Client: The target is UPF0102 protein E4H42_03400 from Chromatiales: MEYRRTGLVGQRAEQFAFGYLQKHGLRPIARNFHRRGGEIDLIMLDGECLTFIEVRYRASTAFGSASQTVDFHKQRKIIRTAALFVAQSRRYATHTMRFDIVAIEGSEELNVEWIKDAFRPNNSTL

The starting nanobody is: QVQLVESGGGLVQPGRSLRLSCAASGYNVSGLLMAWYRQAPGKQRELVASILSKTYTDYADSVKGRFTISRDNGKNTVYLQMNSLKPEDTAVYYCNVEYLDYWGQGTQVTVSS

Computed backbone of the complex, before any changes:
Amino acid sequence: MEYRRTGLVGQRAEQFAFGYLQKHGLRPIARNFHRRGGEIDLIMLDGECLTFIEVRYRASTAFGSASQTVDFHKQRKIIRTAALFVAQSRRYATHTMRFDIVAIEGSEELNVEWIKDAFRPNNSTL
Amino acid sequence: QVQLVESGGGLVQPGRSLRLSCAASGYNVSGLLMAWYRQAPGKQRELVASILSKTYTDYADSVKGRFTISRDNGKNTVYLQMNSLKPEDTAVYYCNVEYLDYWGQGTQVTVSS
């Protein structure tokens, strides 16, 4: 059972992921970017690559495979929302796009798994 | 249809302070990277400070320790507190929504005795 909370726990996980990615050289563009029907947790630049990041959190390792995937429906929402982001921006129209997952796991000590290029538009003509 | 309105500029003596405001309307800029730029006569527009959140700010080396960027998401407004002003800070200051590449009209800051 995997979920993202909007309360204190969700904020801590997202902030932890943000700090981790900054430490690895990514520069922030936006957070909690909302459009009709979709949301992107973090939008950051990895060099010339425009990276759209989904943050996942689990307090326990009891469900071992929970950090691996974003379901297809969620992926489509993220991809659509990213397309809207790029369409509204003159600054990033020619940047390469990438969709990453940052999985945060644990309670007392947090472990990070950064899955670069975790999914792509399957039927996209982007 | 973002509108950005800068205010708070003026003529001040060296060593004094000013606080600039950038009020955004027509779009909720919460969660977006916001920046202050400045342009002195005959020079290129340069980044002064940027802010994403309370815990993410960045500053040009020339203003570190003197300027503080902040935001009030409830008012959809970004601020630049400018302390210990120098003649070299004289410029038109512009507010910018980085991802949208939207700019305000600017507010003049003149630091002169």

How does it sit?

Consultant: The structures and binding effects here are computed estimates, which experiments would have to confirm. In CDR1, binder Gly31 and Leu33 pair backbones with target strand residues Arg31 and Ile29, while binder Tyr27 hydrogen-bonds to target Arg35. In CDR2, Leu52 and Tyr56 cover target Phe18 and Pro28. In CDR3, Tyr99 lies against target Phe33, Phe85, Gln88 and Ser89, and binder Glu98 and Asp101 form salt bridges with target Arg91. This design is our first reference.

Client: What do the binder changes L52Q, E98Q and Y99V do?

Consultant: Predicted binding is weaker. No reliable pose emerges, but the mutant makes a hydrophobic contact polar, removes a charge facing target Arg91 and loses a well-packed ring. Any of these could contribute.

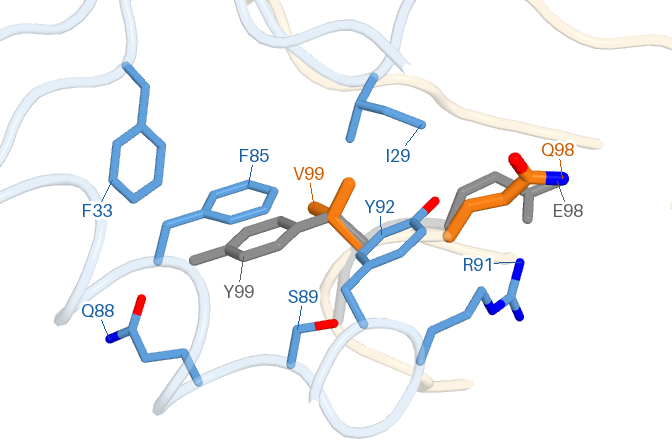
Y99V and E98Q overlaid on the reference pose near target Phe85 and Arg91, with old side chains gray, new ones orange and target residues blue. Throughout, dashed lines are the polar contacts of just the one model drawn; only those that persist from model to model count as bonds in the text.

Client: And L33F, L52Y and Y99K?

Consultant: This mutant is also predicted to bind more weakly, and its placement is uncertain. Rings may crowd the spaces both leucines fill, while lysine may be a poor substitute for tyrosine beside target Phe33 and Phe85.

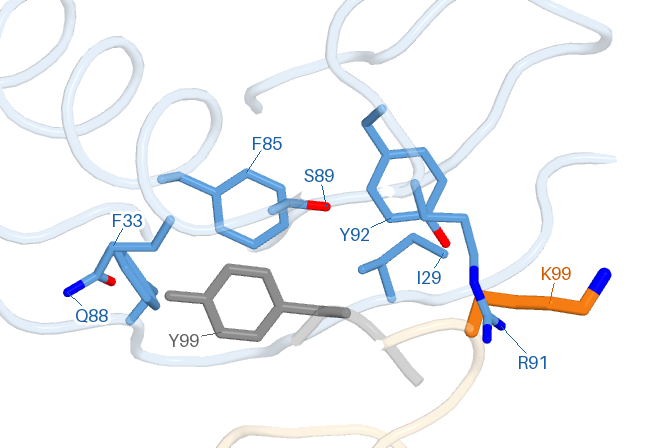
Y99K overlaid on the reference pose near target Phe33, Phe85 and Gln88.

Client: What about L52F with T55D?

Consultant: Predicted binding is stronger, making this the reference. Binder Phe52 keeps leucine's contacts with target Phe18, Pro28 and Ala30, and trades Arg31 for Ile29. Binder Asp55 loses threonine's hydrogen bond to target Gln15. A broader ring plausibly suits this hydrophobic patch, though neither change is tested alone.

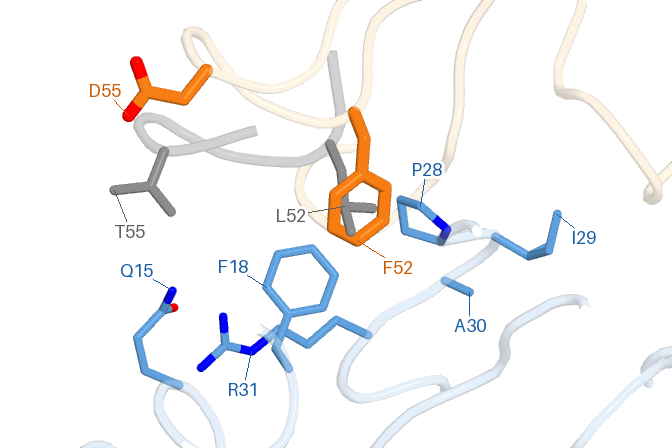
L52F and T55D with target Gln15, Phe18, Pro28 and Ile29.

Client: How do Y27M and L100I fare?

Consultant: They give much weaker predicted binding, with no dependable pose. In the reference, binder Tyr27 hydrogen-bonds to the backbone of target His34, and binder Leu100 touches target Phe85. Methionine lacks the hydroxyl, and isoleucine's branching may disturb the loop.

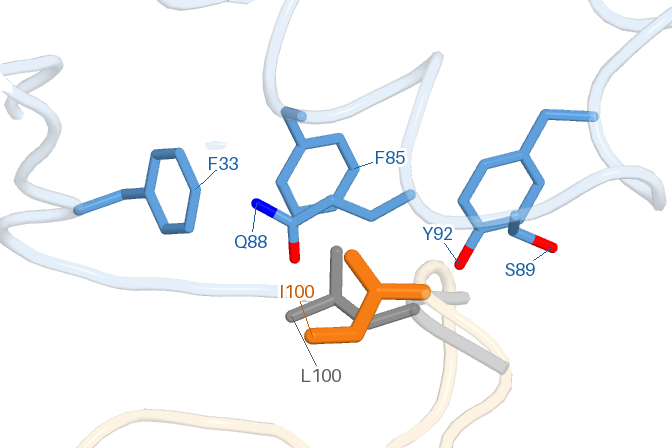
L100I overlaid on the reference pose near target Phe85 and Gln88.

Client: What happens with G31D and N96D?

Consultant: Predicted binding is about the same, so the reference stays. Binder Asp31 keeps the backbone bond and adds a salt bridge to target Arg31, while position 96, previously without steady contact, pairs with target Arg91. Losses elsewhere, including binder Tyr27's hydrogen bond, may offset these gains.

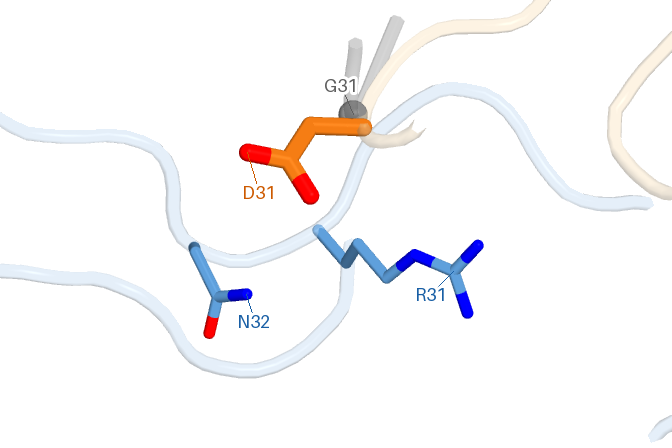
G31D beside target Arg31 and Asn32.

Client: And Y99Q, L100F and Y102N?

Consultant: Binding is expected to be far weaker. In the reference, binder Tyr99 rests on target Ile29, Leu45 and Tyr92, binder Leu100 on target Phe85, and binder Tyr102 on target Gln88. The new pose is unreliable, but two small amides probably cannot replace those rings.

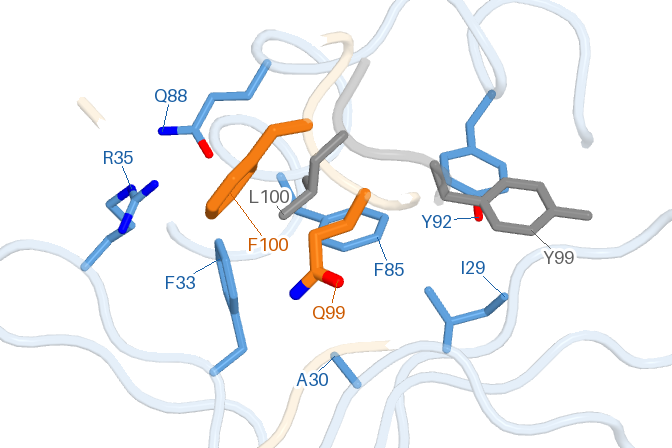
Y99Q and L100F with target Ile29, Phe85 and Tyr92.

Client: What of V29T, G31N and E98D?

Consultant: With stronger predicted binding, this mutant becomes the reference. Binder Asn31 adds packing and a hydrogen bond to target Arg31 while preserving the backbone pairing. Where binder Glu98 only grazes target Arg91, Asp98 forms a salt bridge and also hydrogen-bonds to target Tyr92, suggesting the shorter acid fits better. Binder position 29 has no lasting contact either way. The changes' contributions cannot be separated.

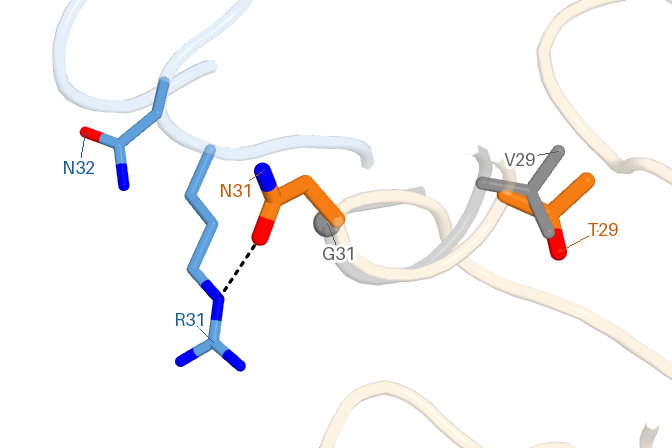
G31N and V29T with target Arg31 and Asn32.

Client: What does N28D do alone?

Consultant: Predicted binding is stronger, and the change joins the reference. The contacts do not explain it: neither residue steadily touches the target, and binder Tyr99 loses a hydrogen bond to target Arg35. Longer-range attraction to this arginine-rich surface is one possibility.

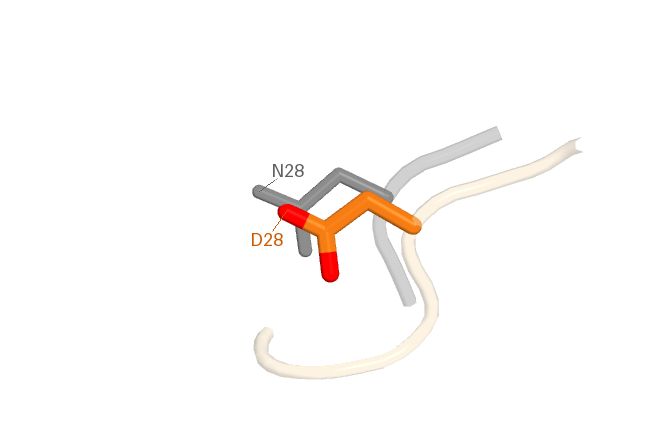
N28D, with no target residue near enough to draw.

Client: How about F52V, Y56R and L100Q?

Consultant: Much weaker binding is predicted, without a trustworthy pose. Both binder rings covering target Phe18 and Pro28 disappear, probably costing hydrophobic packing. Binder Leu100 only brushes target Gln88, so it has less direct contact to lose.

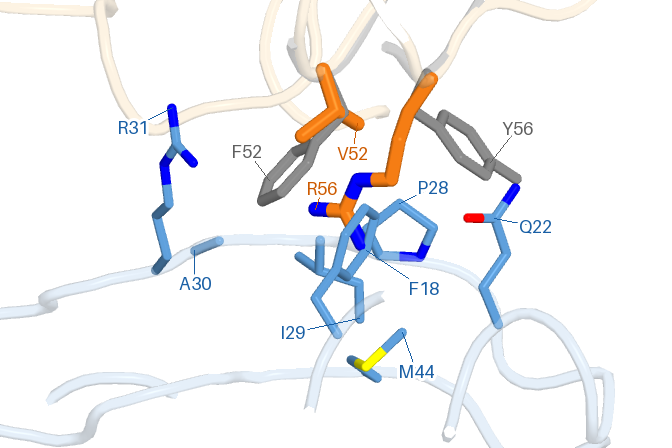
F52V and Y56R overlaid on the reference pose near target Phe18, Gln22 and Pro28.

Client: And L32I, F52L and Y99R?

Consultant: Computed binding is far weaker, and the pose is unresolved. Isoleucine may alter the contact with target Ala30, and leucine restores the smaller starting side chain. Arginine replaces the ring against target Phe33 and Phe85 with a charge this basic surface may repel.

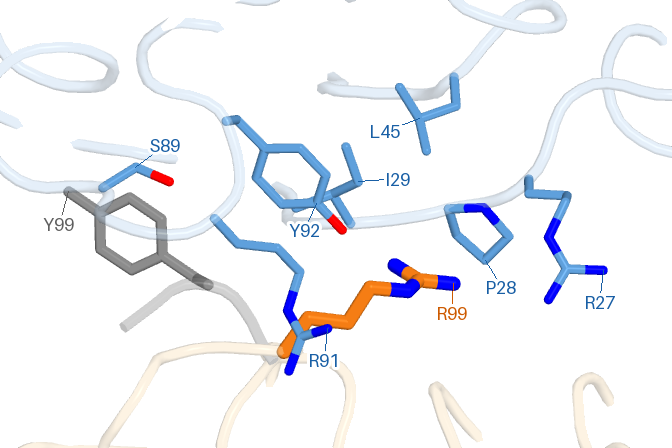
Y99R overlaid on the reference pose near target Ile29, Arg91 and Tyr92.

Client: What comes of L33Y, D98Y and Y99V?

Consultant: The prediction is much weaker binding, with no clear placement. The mutant enlarges the leucine touching target Ile29, removes an acid paired with target Arg91 and shrinks binder Tyr99, so all three contacts may suffer.

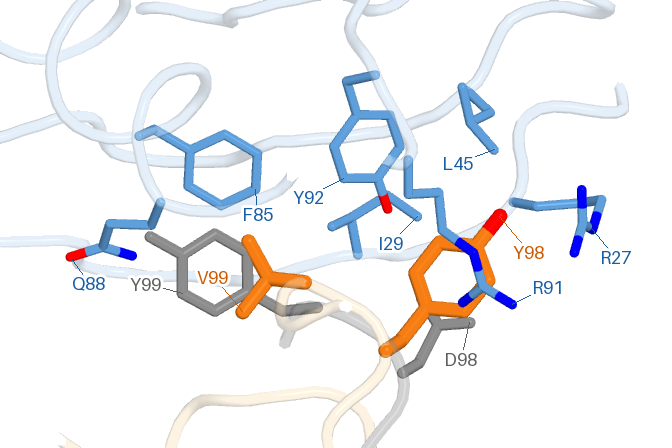
Y99V and D98Y with target Phe85, Arg91 and Tyr92.

Client: What about F52Y, Y56R and Y99T?

Consultant: Here too, predicted binding is far weaker. With no settled pose, I can only infer that losing both tyrosines strips packing from the patches around target Phe18 and Phe85. The added hydroxyl at binder position 52 may also matter.

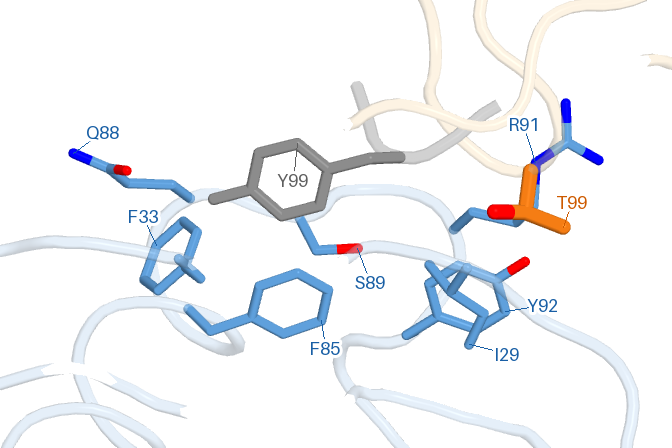
Y99T overlaid on the reference pose near target Phe33, Phe85 and Ser89.

Client: How do N31W and Y56L compare?

Consultant: They make predicted binding much weaker. Binder Trp31 keeps the backbone pairing with target Arg31 but loses asparagine's extra hydrogen bond. Binder Leu56 still touches target Pro28 but misses Phe18 and Gln22. Some contacts with target Arg91 also vanish, suggesting the effects spread to CDR3.

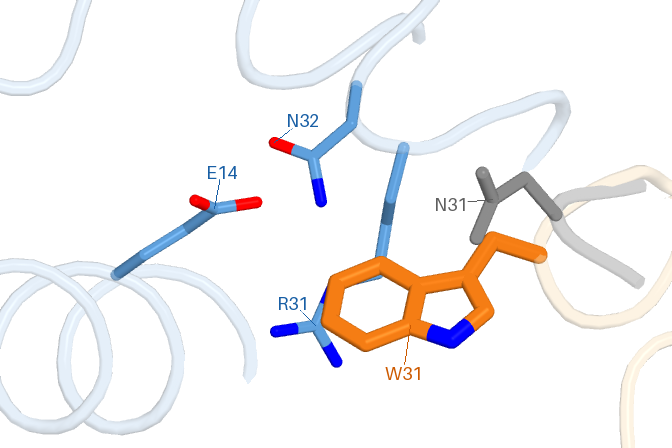
N31W with target Glu14, Arg31 and Asn32.

Client: And F52Y with D98R?

Consultant: Far weaker binding is expected, and no convincing pose appears. Arginine puts a positive charge where binder Asp98 pairs with target Arg91, so repulsion is plausible. Tyrosine also brings a hydroxyl to the largely nonpolar patch around target Phe18.

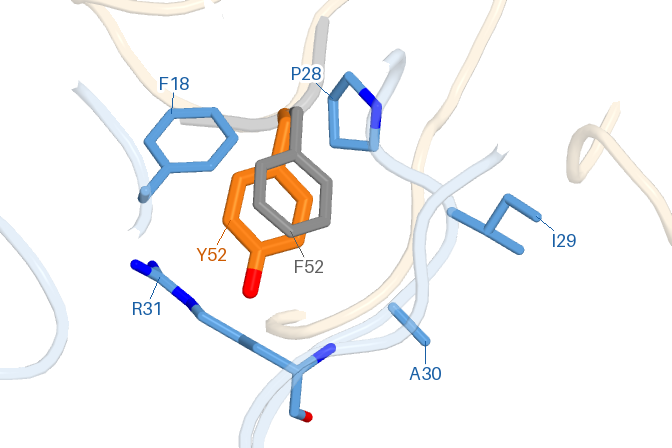
F52Y overlaid on the reference pose near target Phe18, Pro28 and Ala30.

Client: What does K54D do alone?

Consultant: Predicted binding is much weaker. Binder Lys54 has no steady contact, whereas Asp54 gains a salt bridge to target Arg31 and a hydrogen bond to target Asn32. However, binder Asn31 loses its hold on target Arg31, including the backbone pairing. The new attraction seems to displace a more valuable arrangement.

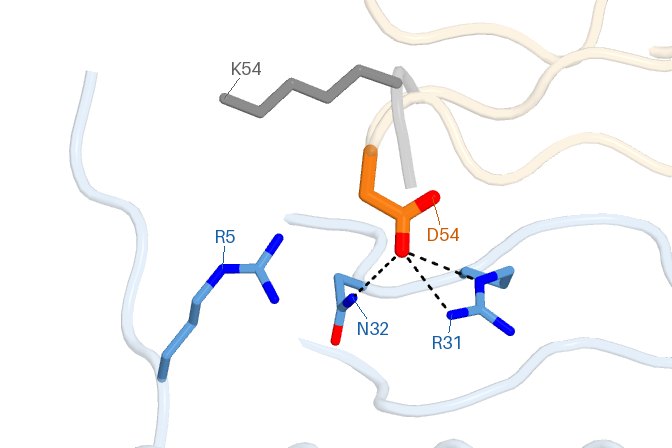
K54D near target Arg5, Arg31 and Asn32, with the old binder overlaid on the new pose.

Client: What about L33T, D98G and L100R?

Consultant: Modelled binding is far weaker, with the pose in doubt. Threonine offers target Ile29 less hydrophobic surface, glycine cannot form the salt bridge to target Arg91, and arginine adds positive charge to the same loop. Each could play a part.

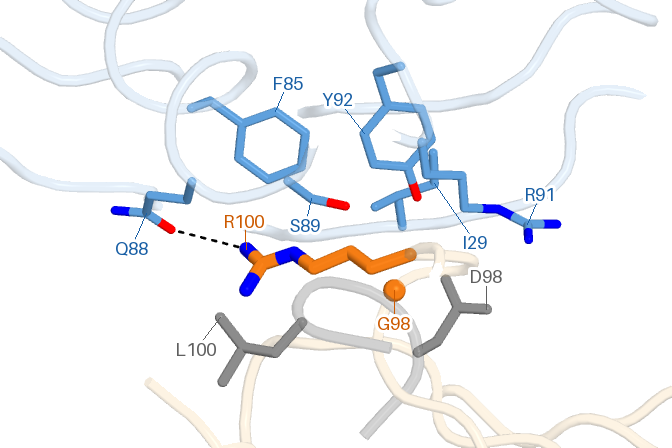
D98G and L100R with target Gln88, Arg91 and Tyr92.

Client: Which design is best overall?

Consultant: The reference carrying N28D, V29T, G31N, L52F, T55D and E98D. Its predicted binding is far stronger than the starting design's, with moderate confidence in the interface. Its sequence is: QVQLVESGGGLVQPGRSLRLSCAASGYDTSNLLMAWYRQAPGKQRELVASIFSKDYTDYADSVKGRFTISRDNGKNTVYLQMNSLKPEDTAVYYCNVDYLDYWGQGTQVTVSS

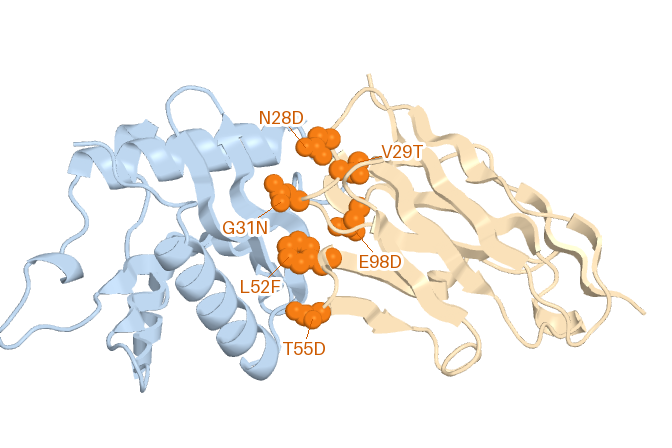
The final complex, with the target pale blue, the binder pale orange and changed side chains as orange spheres.

Client: So what does this target want from a binder?

Consultant: The predictions favor backbone pairing with target Ile29 and Arg31, supported by a small polar side chain at binder position 31 and leucine at 33. They favor aromatic packing, with binder Phe52 and Tyr56 over target Phe18 and Pro28, and binder Tyr99 against target Phe33 and Phe85. Short acids at binder positions 98 and 101 complement target Arg91.

They argue against removing those rings or adding positive charge in CDR3, although that evidence comes from combined changes. Negative charge depends on placement: binder Asp28 strengthens predicted binding without steady contact, while Asp54 weakens it despite a new salt bridge. Avoid gaining a contact at the expense of the backbone pairing.